Target: a secretion protein from Microvirgula, possibly one domain of it: MNTTPIDTVTPFLAAHGIIAGTACLGRSDVVIGRRICLPALVLVYRQEGGELIVCDLAAGVQGGAVRAFLQLVRMLAAGVPQLQRIRGLFLERASDPALSRARARLARILEVKGACWQPVAGDDWLVYTLPGKGPDQCR

Starting nanobody, numbered sequentially along the chain: EVQLVESGGGLVQPGGSLRLSCAASGGTVRSNIYGWFRQAPGKEREFVAAISWVLGITAYADSVKGRFTISADNSKNTAYLQMNSLKPEDTAVYYCAKQSLISYDDWGQGTLVTVSS

Here is the predicted structure of the unmutated complex.
């Protein structure tokens, strides 16, 4: 049975002038998600059902990556009714301490909003249930 | 700075097996992706296998599917390439790479695998 979820995020972003490219695993032709580049933010994402998986997240050429990410989340929550949760694994990048601090700050902000850490395949993922989208199973 | 150290190469007879390791050092930095590439004498470097830590997804070149297996041990910051049913055509220098979905590659120095009688 084909259980590939319908990608409603990518068309929504396109309708708002944000064009996503393809993200592939390594140098292979295996597609794992989509990439958008905004002035403050570079995001690689994948939608599976009602869940948006943040595959990679980095600062763009301008500052304000945390604010830009939170603004993007609000836009998606309001405009993509199928989304229920966001989850991400935010790895430290030793060569970019400012990015690492921004990712840590983002995680704290999301935790205040009810996000929690859950183990997936040996790593802790931050899972955030969007407002009004069912019971908060964290905490 | 992140450094990659490959090990496990050597001489093996056709049909044999080897396991390559790629240990990352430089603190707690982990990659979203580990990849293996190889370069035979007189040929261009080619993709062999990749694994995403974030997604648990793997990819293989057609020439090695079913014979090679990539895996990772997050607790050791190490990726592995199990190579079974080796053929003379697999003779190459094998390189490990750490990759980001967004930008940079870091490469190791390479480990030689020779498959011959």
């Amino acid at each position: 049975m084909n259980t590939t979820p319908i990608d409603t995020v990518t068309p929504f972003l396109a309708a708002h002038g944000i064009i996503a490219g393809t993200a592939c695993l390594g140098r292979s032709d295996v597609v794992i998600g989509r990439r958008i580049c905004l002035p403050a933010l570079v995001l690689v994402y994948r939608q599976e059902g009602g869940e948006l998986i943040v595959c990679d997240l980095a600062a763009g050429v301008q500052g304000g990556a945390v604010r830009a990410f939170l603004q993007l989340v609000r836009m998606l929550a309001a405009g993509v009714p199928q989304l229920q949760r966001i989850r991400g694994l935010f790895l430290e990048r030793a060569s970019d301490p400012a990015l690492s601090r921004a990712r840590a700050r983002l995680a704290r902000i999301l935790e205040v909003k009810g996000a929690c850490w859950q183990p997936v395949a040996g790593d802790d993922w931050l899972v955030y249930t969007l407002p009004g989208k069912g019971p908060d199973q964290c905490r | 700075e992140v450094q990659l150290v490959e090990s496990g190469g050597g001489l093996v007879q056709p049909g044999g097996s080897l396991r390559l390791s790629c240990a990352a050092s430089g603190g707690t930095v982990r990659s979203n992706i580990y990849g293996w590439f190889r370069q035979a004498p007189g040929k261009e470097r080619e993709f062999v296998a990749a694994i995403s830590w974030v997604l648990g997804i793997t990819a293989y070149a057609d020439s090695v599917k079913g014979r090679f297996t990539i895996s990772a041990d997050n607790s050791k910051n190490t990726a592995y390439l199990q190579m079974n049913s080796l053929k003379p055509e697999d003779t190459a220098v094998y390189y490990c790479a750490k990759q980001s979905l967004i930008s940079y590659d870091d490469w190791g120095q390479g480990t030689l695998v020779t498959v011959s009688s």

All structures and binding outcomes here are a model's predictions, not measurements.

## Mutant 1: Arg30Gly

Problem: In the binder's CDR1, Arg30 forms a salt bridge with target Asp123. How does Arg30Gly compare with the starting design, our first reference?

Solution: Predicted affinity falls, and the mutant cannot be placed reliably. Glycine has no charge to offer, so this interface may depend on the salt bridge.

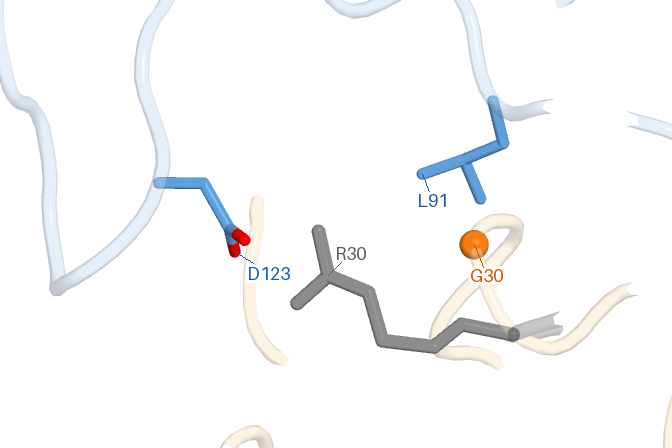
Arg30Gly on the reference pose near target Leu91 and Asp123, with the old side chain gray, the new residue orange and the target blue. Each close-up shows one of several predicted models, with close polar atoms joined by dashes; only those that persist from model to model count as bonds in the text.

## Mutant 2: Ser100Asn + Ile102Val

Problem: In CDR3, binder Ser100 hydrogen-bonds to target Asp56, while binder Ile102 rests against target Val42, Asp56, Leu57 and Ala58. What does Ser100Asn + Ile102Val do?

Solution: The mutant is less likely to bind, by the model, and its pose is uncertain. Asparagine may misplace the hydrogen bond, or valine may underfill the largely nonpolar patch.

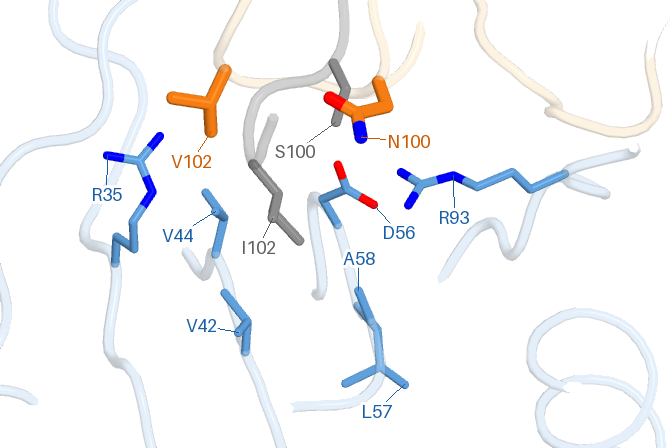
Ser100Asn + Ile102Val on the reference pose, near target Val42, Asp56 and Leu57.

## Mutant 3: Ile33Met + Leu55Asn

Problem: Binder Ile33 in CDR1 touches target Leu25, and binder Leu55 in CDR2 touches target Ile32 and Cys55. How does Ile33Met + Leu55Asn fare?

Solution: It comes out behind in the prediction, without a dependable pose. A polar amide probably suits that nonpolar surface poorly, though the flexible methionine could also contribute.

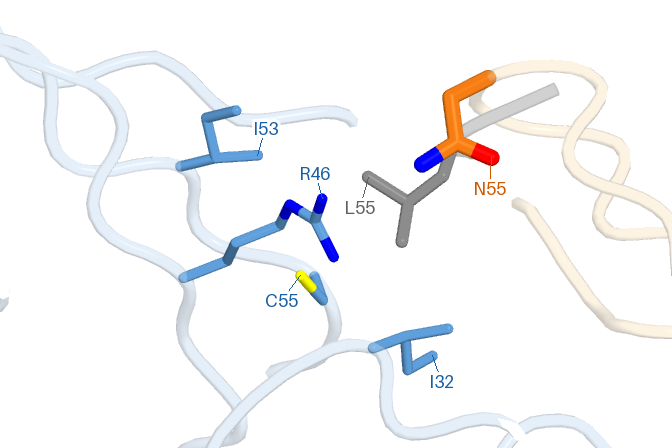
Leu55Asn on the reference pose, near target Ile32 and Cys55.

## Mutant 4: Leu55Glu

Problem: What happens when Leu55Glu alone replaces the binder leucine that meets target Ile32 and Cys55?

Solution: The modelled interaction gets weaker, and no clear pose emerges. Burying a carboxylate against nonpolar side chains is costly, which likely explains the loss.

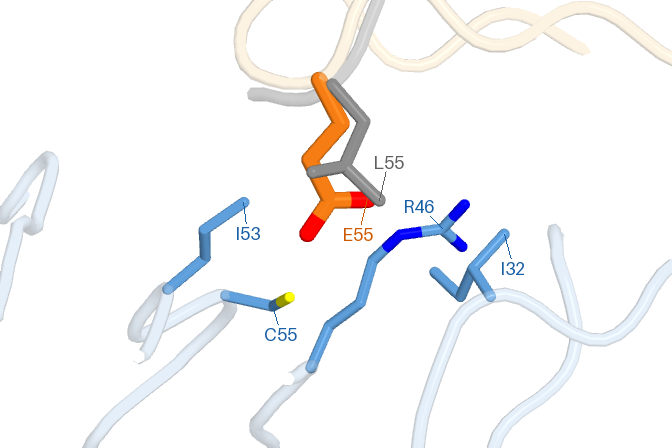
Leu55Glu on the reference pose, near target Ile32, Arg46 and Cys55.

## Mutant 5: Thr58Val + Ile102Ala

Problem: Binder Thr58 in CDR2 only grazes target Leu25, whereas binder Ile102 covers the patch around target Val42 and Leu57. What follows from Thr58Val + Ile102Ala?

Solution: Predicted affinity decreases, and the placement is unreliable. Alanine presumably leaves much of the patch uncovered, but its effect cannot be separated from the valine's.

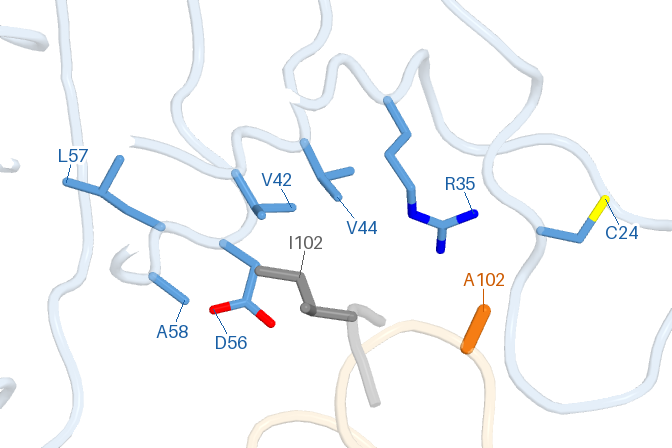
Ile102Ala on the reference pose, near target Val42, Leu57 and Ala58.

## Mutant 6: Ile57Leu

Problem: Binder Ile57 in CDR2 leans on Ile32 in a target strand. How does its isomer perform in Ile57Leu?

Solution: The mutant comes out behind in the prediction, with its pose unresolved. Size and hydrophobicity are unchanged, so the branching of the side chain may matter.

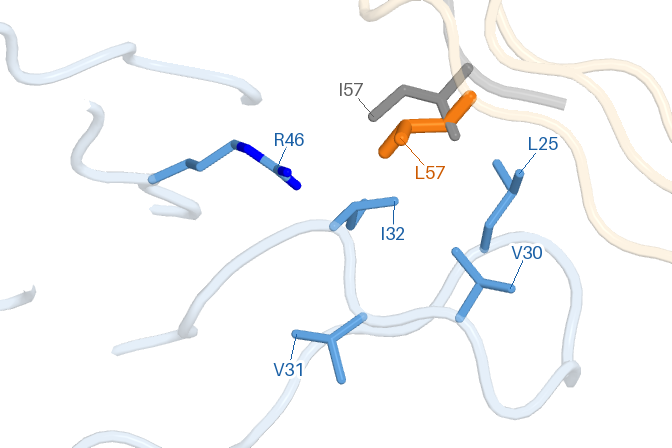
Ile57Leu near target Leu25, Val30 and Ile32.

## Mutant 7: Ser52Tyr + Ile102Leu

Problem: Binder Ser52 in CDR2 scarcely reaches target Leu25, and binder Ile102 lies on target Val42, Asp56, Leu57 and Ala58. What does Ser52Tyr + Ile102Leu change?

Solution: Predicted affinity rises, and this becomes the reference. Binder Tyr52 lies against target Ile32 and Cys55 and hydrogen-bonds to the latter's backbone, while binder Leu55 shifts from those residues to target Trp125. Binder Leu102 keeps the isoleucine's partners and adds target Arg35 and Val44. Fuller coverage of the target's strands probably helps, though neither substitution can be credited alone.

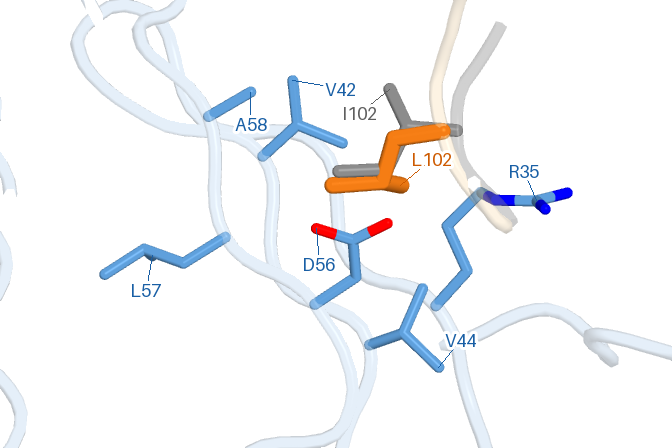
Ile102Leu among target Arg35, Val42, Val44 and Leu57.

## Mutant 8: Asn32Pro + Leu102Phe

Problem: Binder Asn32 in CDR1 now hydrogen-bonds to the backbone of target Cys55, and binder Leu102 fills the patch around target Val42. What is the effect of Asn32Pro + Leu102Phe?

Solution: Predicted affinity is about the same, so the reference stays. The proline trades the hydrogen bond for contact with target Leu91. The phenylalanine keeps the leucine's partners except target Leu57, and binder Ser100 loses its bond to target Asp56. Gains and losses may cancel.

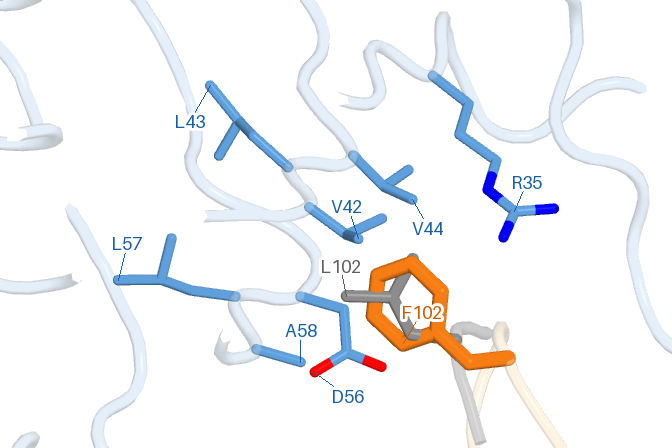
Leu102Phe among target Arg35, Val42, Val44 and Ala58.

## Mutant 9: Ala59Val + Leu102Ala

Problem: Binder Ala59 in CDR2 sits against target Val30, and binder Leu102 spans target Arg35, Val42, Val44 and Asp56 through Ala58. How does Ala59Val + Leu102Ala compare?

Solution: The modelled interaction gets much weaker, and no trustworthy pose remains. Valine may crowd the target's loop, alanine may leave a cavity, or both.

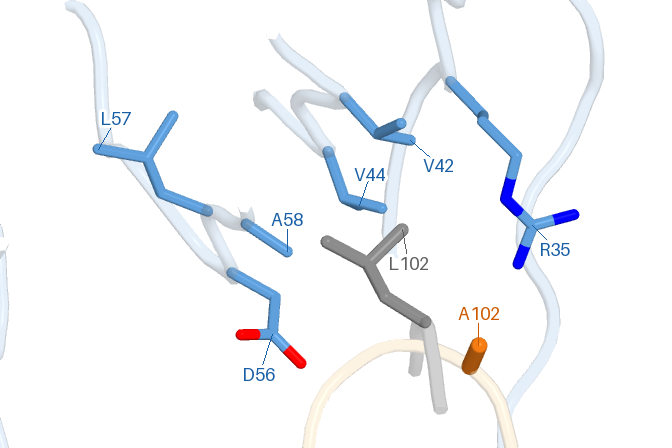
Leu102Ala on the reference pose, near target Val42, Val44 and Leu57.

## Mutant 10: Val29Ser + Asn32Pro

Problem: In CDR1, binder Val29 brushes target Ala94, and binder Asn32 bonds to the backbone of target Cys55. What comes of Val29Ser + Asn32Pro?

Solution: The mutant is more likely to bind, by the model, and becomes the reference. Binder Ser29 hydrogen-bonds to the backbone of target Ala94, and binder Pro32 meets target Leu91. Binder Trp53 gains target Leu89 and Leu91, and binder Tyr104 gains target Arg93, although binder Ser100 loses its bond to target Asp56. The pair seems to seat the binder better against this target loop, but neither substitution is tested alone.

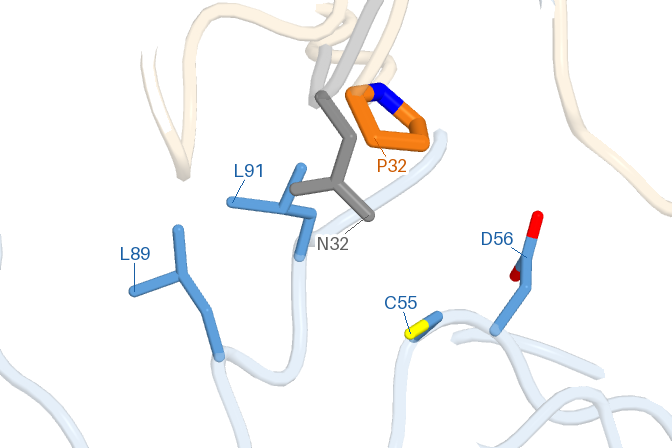
Asn32Pro near target Cys55, Leu89 and Leu91.

## Mutant 11: Tyr52Gln

Problem: Binder Tyr52 contacts target Leu25, Ile32 and Cys55 and hydrogen-bonds to the Cys55 backbone. What does Tyr52Gln do?

Solution: Predicted affinity falls sharply, leaving the pose in doubt. Glutamine can form hydrogen bonds but lacks the flat ring that probably fits this nonpolar site.

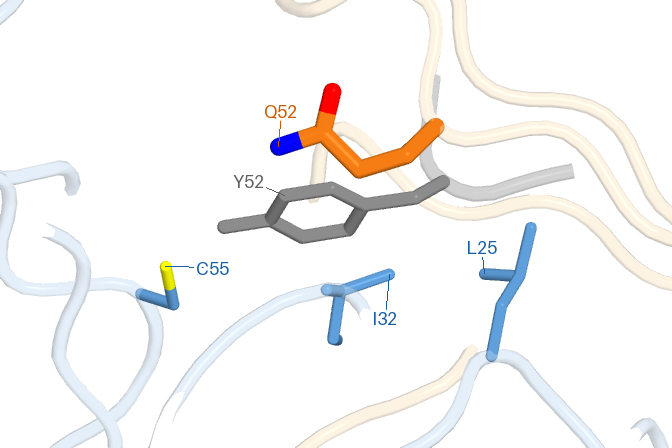
Tyr52Gln near target Leu25, Ile32 and Cys55.

## Mutant 12: Val54Gly

Problem: Binder Val54 in CDR2 presses against target Leu89 and Trp125. How does Val54Gly fare?

Solution: It comes out ahead in the prediction and is the new reference. The glycine only skims target Trp125, but binder Pro32 gains target Leu89, binder Leu55 gains target Ile53, and binder Leu102 picks up target Val44. Binder Arg30 loses its salt bridge, and binder Trp53 leaves target Leu89 and Leu91. The contacts do not clearly explain the gain; glycine may let CDR2 settle more comfortably.

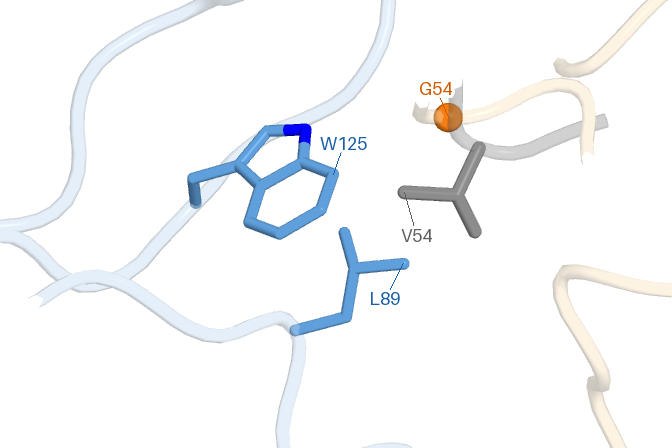
Val54Gly beside target Leu89 and Trp125.

## Mutant 13: Arg30Lys + Thr58Trp

Problem: Binder Arg30 now touches target Leu91 and shares a backbone-to-backbone hydrogen bond with target Glu92. Binder Thr58 lies just within reach of target Leu25 and Val30. What does Arg30Lys + Thr58Trp bring?

Solution: Predicted affinity holds roughly steady, and the reference is kept. Lysine repeats the arginine's contacts, and tryptophan stays as peripheral as threonine, probably because that position faces away from the target.

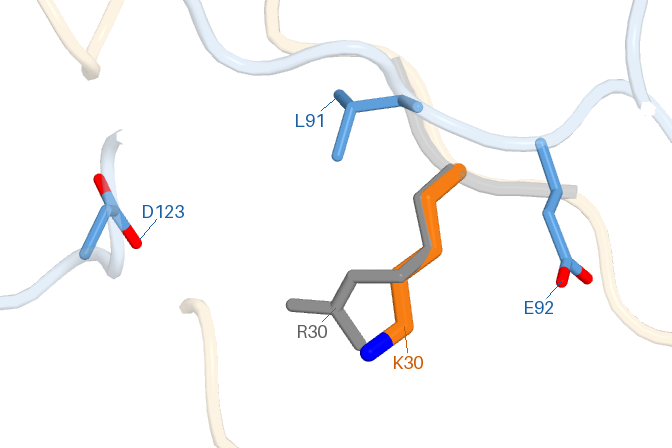
Arg30Lys near target Leu91, Glu92 and Asp123.

## Mutant 14: Leu55Gly

Problem: Binder Leu55 now nestles against target Ile53 and Trp125. What is the result of Leu55Gly?

Solution: The mutant is far less likely to bind, by the model. The glycine makes no lasting contact, binder Ser29 loses target Arg93 and Ala94, and binder Pro32 loses target Leu89, though binder Trp53 regains target Leu91. Together with the asparagine and glutamate mutants, this suggests that the position needs nonpolar bulk.

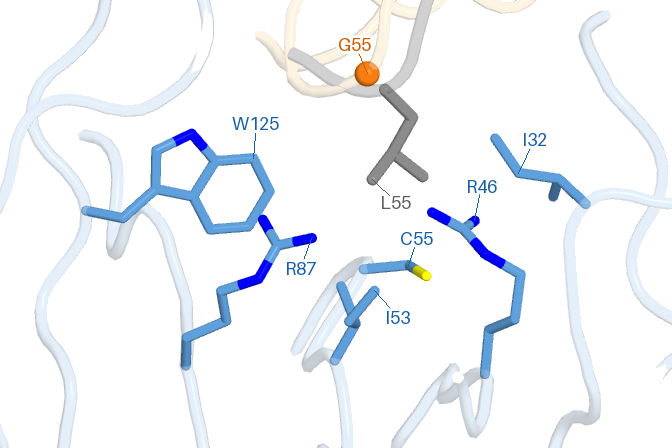
Leu55Gly near target Ile53 and Trp125.

## Mutant 15: Ser29Glu + Ser31Tyr

Problem: In CDR1, binder Ser29 touches target Arg93 and bonds to the backbone of target Ala94, while binder Ser31 hardly meets target Leu91. How does Ser29Glu + Ser31Tyr compare?

Solution: The modelled interaction is essentially unchanged, so the reference stands. The glutamate hydrogen-bonds to target Ser95 instead, and the tyrosine lies on target Arg93. Among other shifts, binder Arg30 loses its backbone bond to target Glu92 and binder Pro32 leaves target Leu89, which may offset the additions.

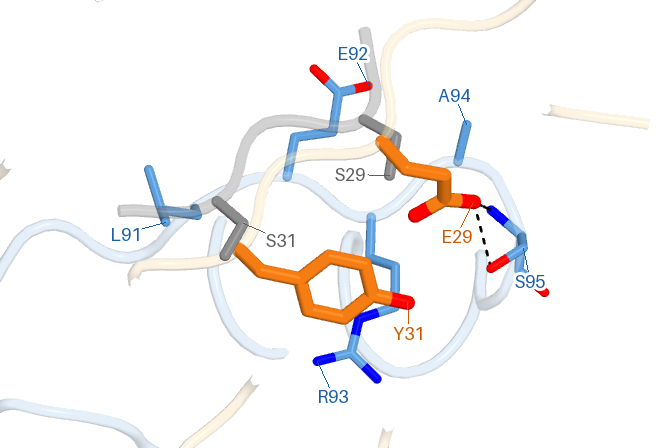
Ser29Glu + Ser31Tyr along target Arg93, Ala94 and Ser95.

## Mutant 16: Tyr52Trp

Problem: Binder Tyr52 rests on target Ile32 and Cys55 and bonds to the Cys55 backbone. What happens with Tyr52Trp?

Solution: Predicted affinity decreases steeply. Tryptophan keeps both partners and adds target Leu25, but the hydrogen bond disappears. Binder Pro32 loses target Leu91 and binder Leu101 loses target Cys55, while binder Arg30 swaps target Glu92 for its old salt bridge. Since glutamine also does poorly, the site seems to need tyrosine's ring size and hydroxyl together.

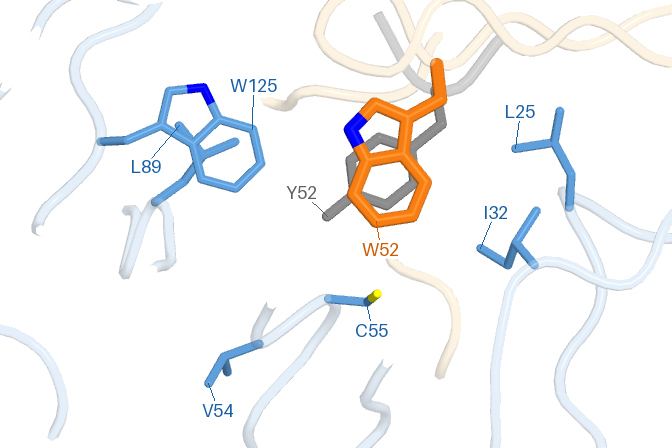
Tyr52Trp near target Leu25, Ile32 and Cys55.

## Mutant 17: Ala59Leu

Problem: Binder Ala59 sits against Leu25 and Val30 in a target loop. What does Ala59Leu do?

Solution: It comes out far behind in the prediction, with no credible pose. There is probably room for little beyond a methyl group, which also fits the earlier mutant carrying valine here.

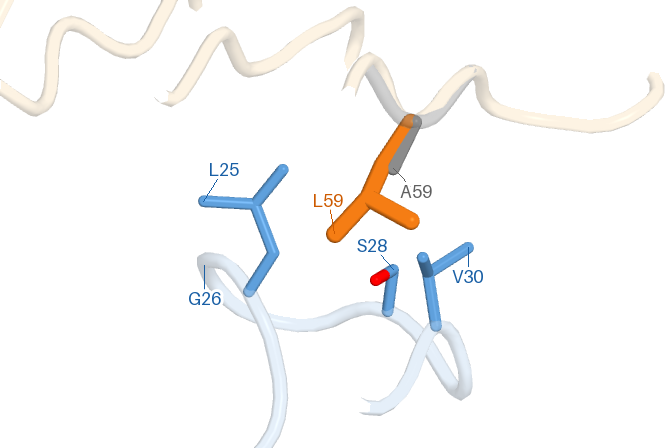
Ala59Leu on the reference pose, near target Leu25, Ser28 and Val30.

## Mutant 18: Arg30Gly

Problem: Binder Arg30 touches target Leu91 and bonds through its backbone to target Glu92. How does Arg30Gly fare in the current reference?

Solution: Predicted affinity increases, and the substitution is kept. Binder Gly30 retains the Glu92 bond, and its backbone also bonds to Arg103 in a target helix. Binder Thr28 gains hydrogen bonds to the backbones of target Glu92 and Ala94, while binder Ser29 gives up Ala94 for a bond from its own backbone to target Arg93. In mutant 1 the same substitution removes a salt bridge. Here that bridge is already gone, and glycine probably frees CDR1 to align with the target's loop.

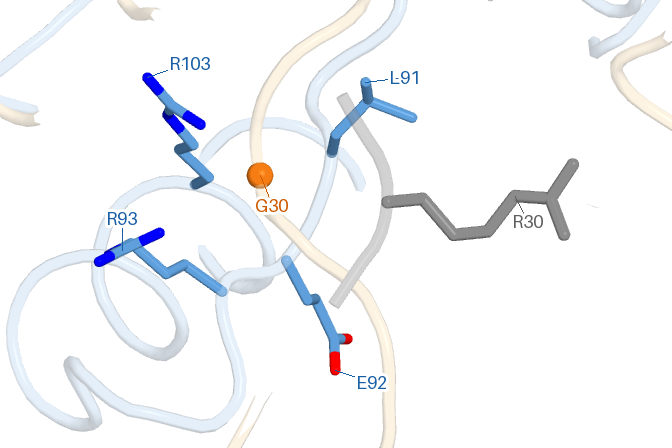
Arg30Gly near target Glu92, Arg93 and Arg103, with the old binder laid onto the new pose.

## What the predictions favor

Mutant 18 is the best design overall, with a confidently modelled interface and a predicted affinity far above the start's. It carries Val29Ser + Arg30Gly + Asn32Pro + Ser52Tyr + Val54Gly + Ile102Leu.

Final sequence: EVQLVESGGGLVQPGGSLRLSCAASGGTSGSPIYGWFRQAPGKEREFVAAIYWGLGITAYADSVKGRFTISADNSKNTAYLQMNSLKPEDTAVYYCAKQSLLSYDDWGQGTLVTVSS

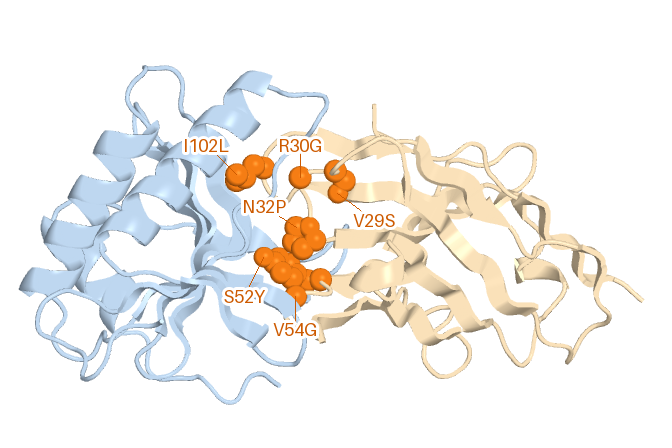
The final complex, with the target pale blue, the binder pale orange and the side chains that differ from the start as orange spheres.

On the target's strands, the predictions favor closely fitted, mostly nonpolar side chains. Binder Tyr52 covers target Ile32 and Cys55 and bonds to the backbone, binder Leu55 meets target Ile53 and Trp125, and binder Ile57 meets target Ile32. Binder position 102 appears to need leucine-like bulk over target Val42, Val44 and Leu57, beside binder Leu101, a central contact that is never varied.

Along the target loop from Leu89 to Ala94, the model favors a CDR1 rich in backbone hydrogen bonds, with binder Ser29, Gly30 and Pro32, and with Gly54 nearby in CDR2. The benefit of Gly30 appears only in the remodelled interface.

The predictions argue against glycine or polar residues at binder position 55, glutamine or tryptophan at 52, leucine at 57, anything larger than alanine at 59 and, less certainly, small side chains at 102.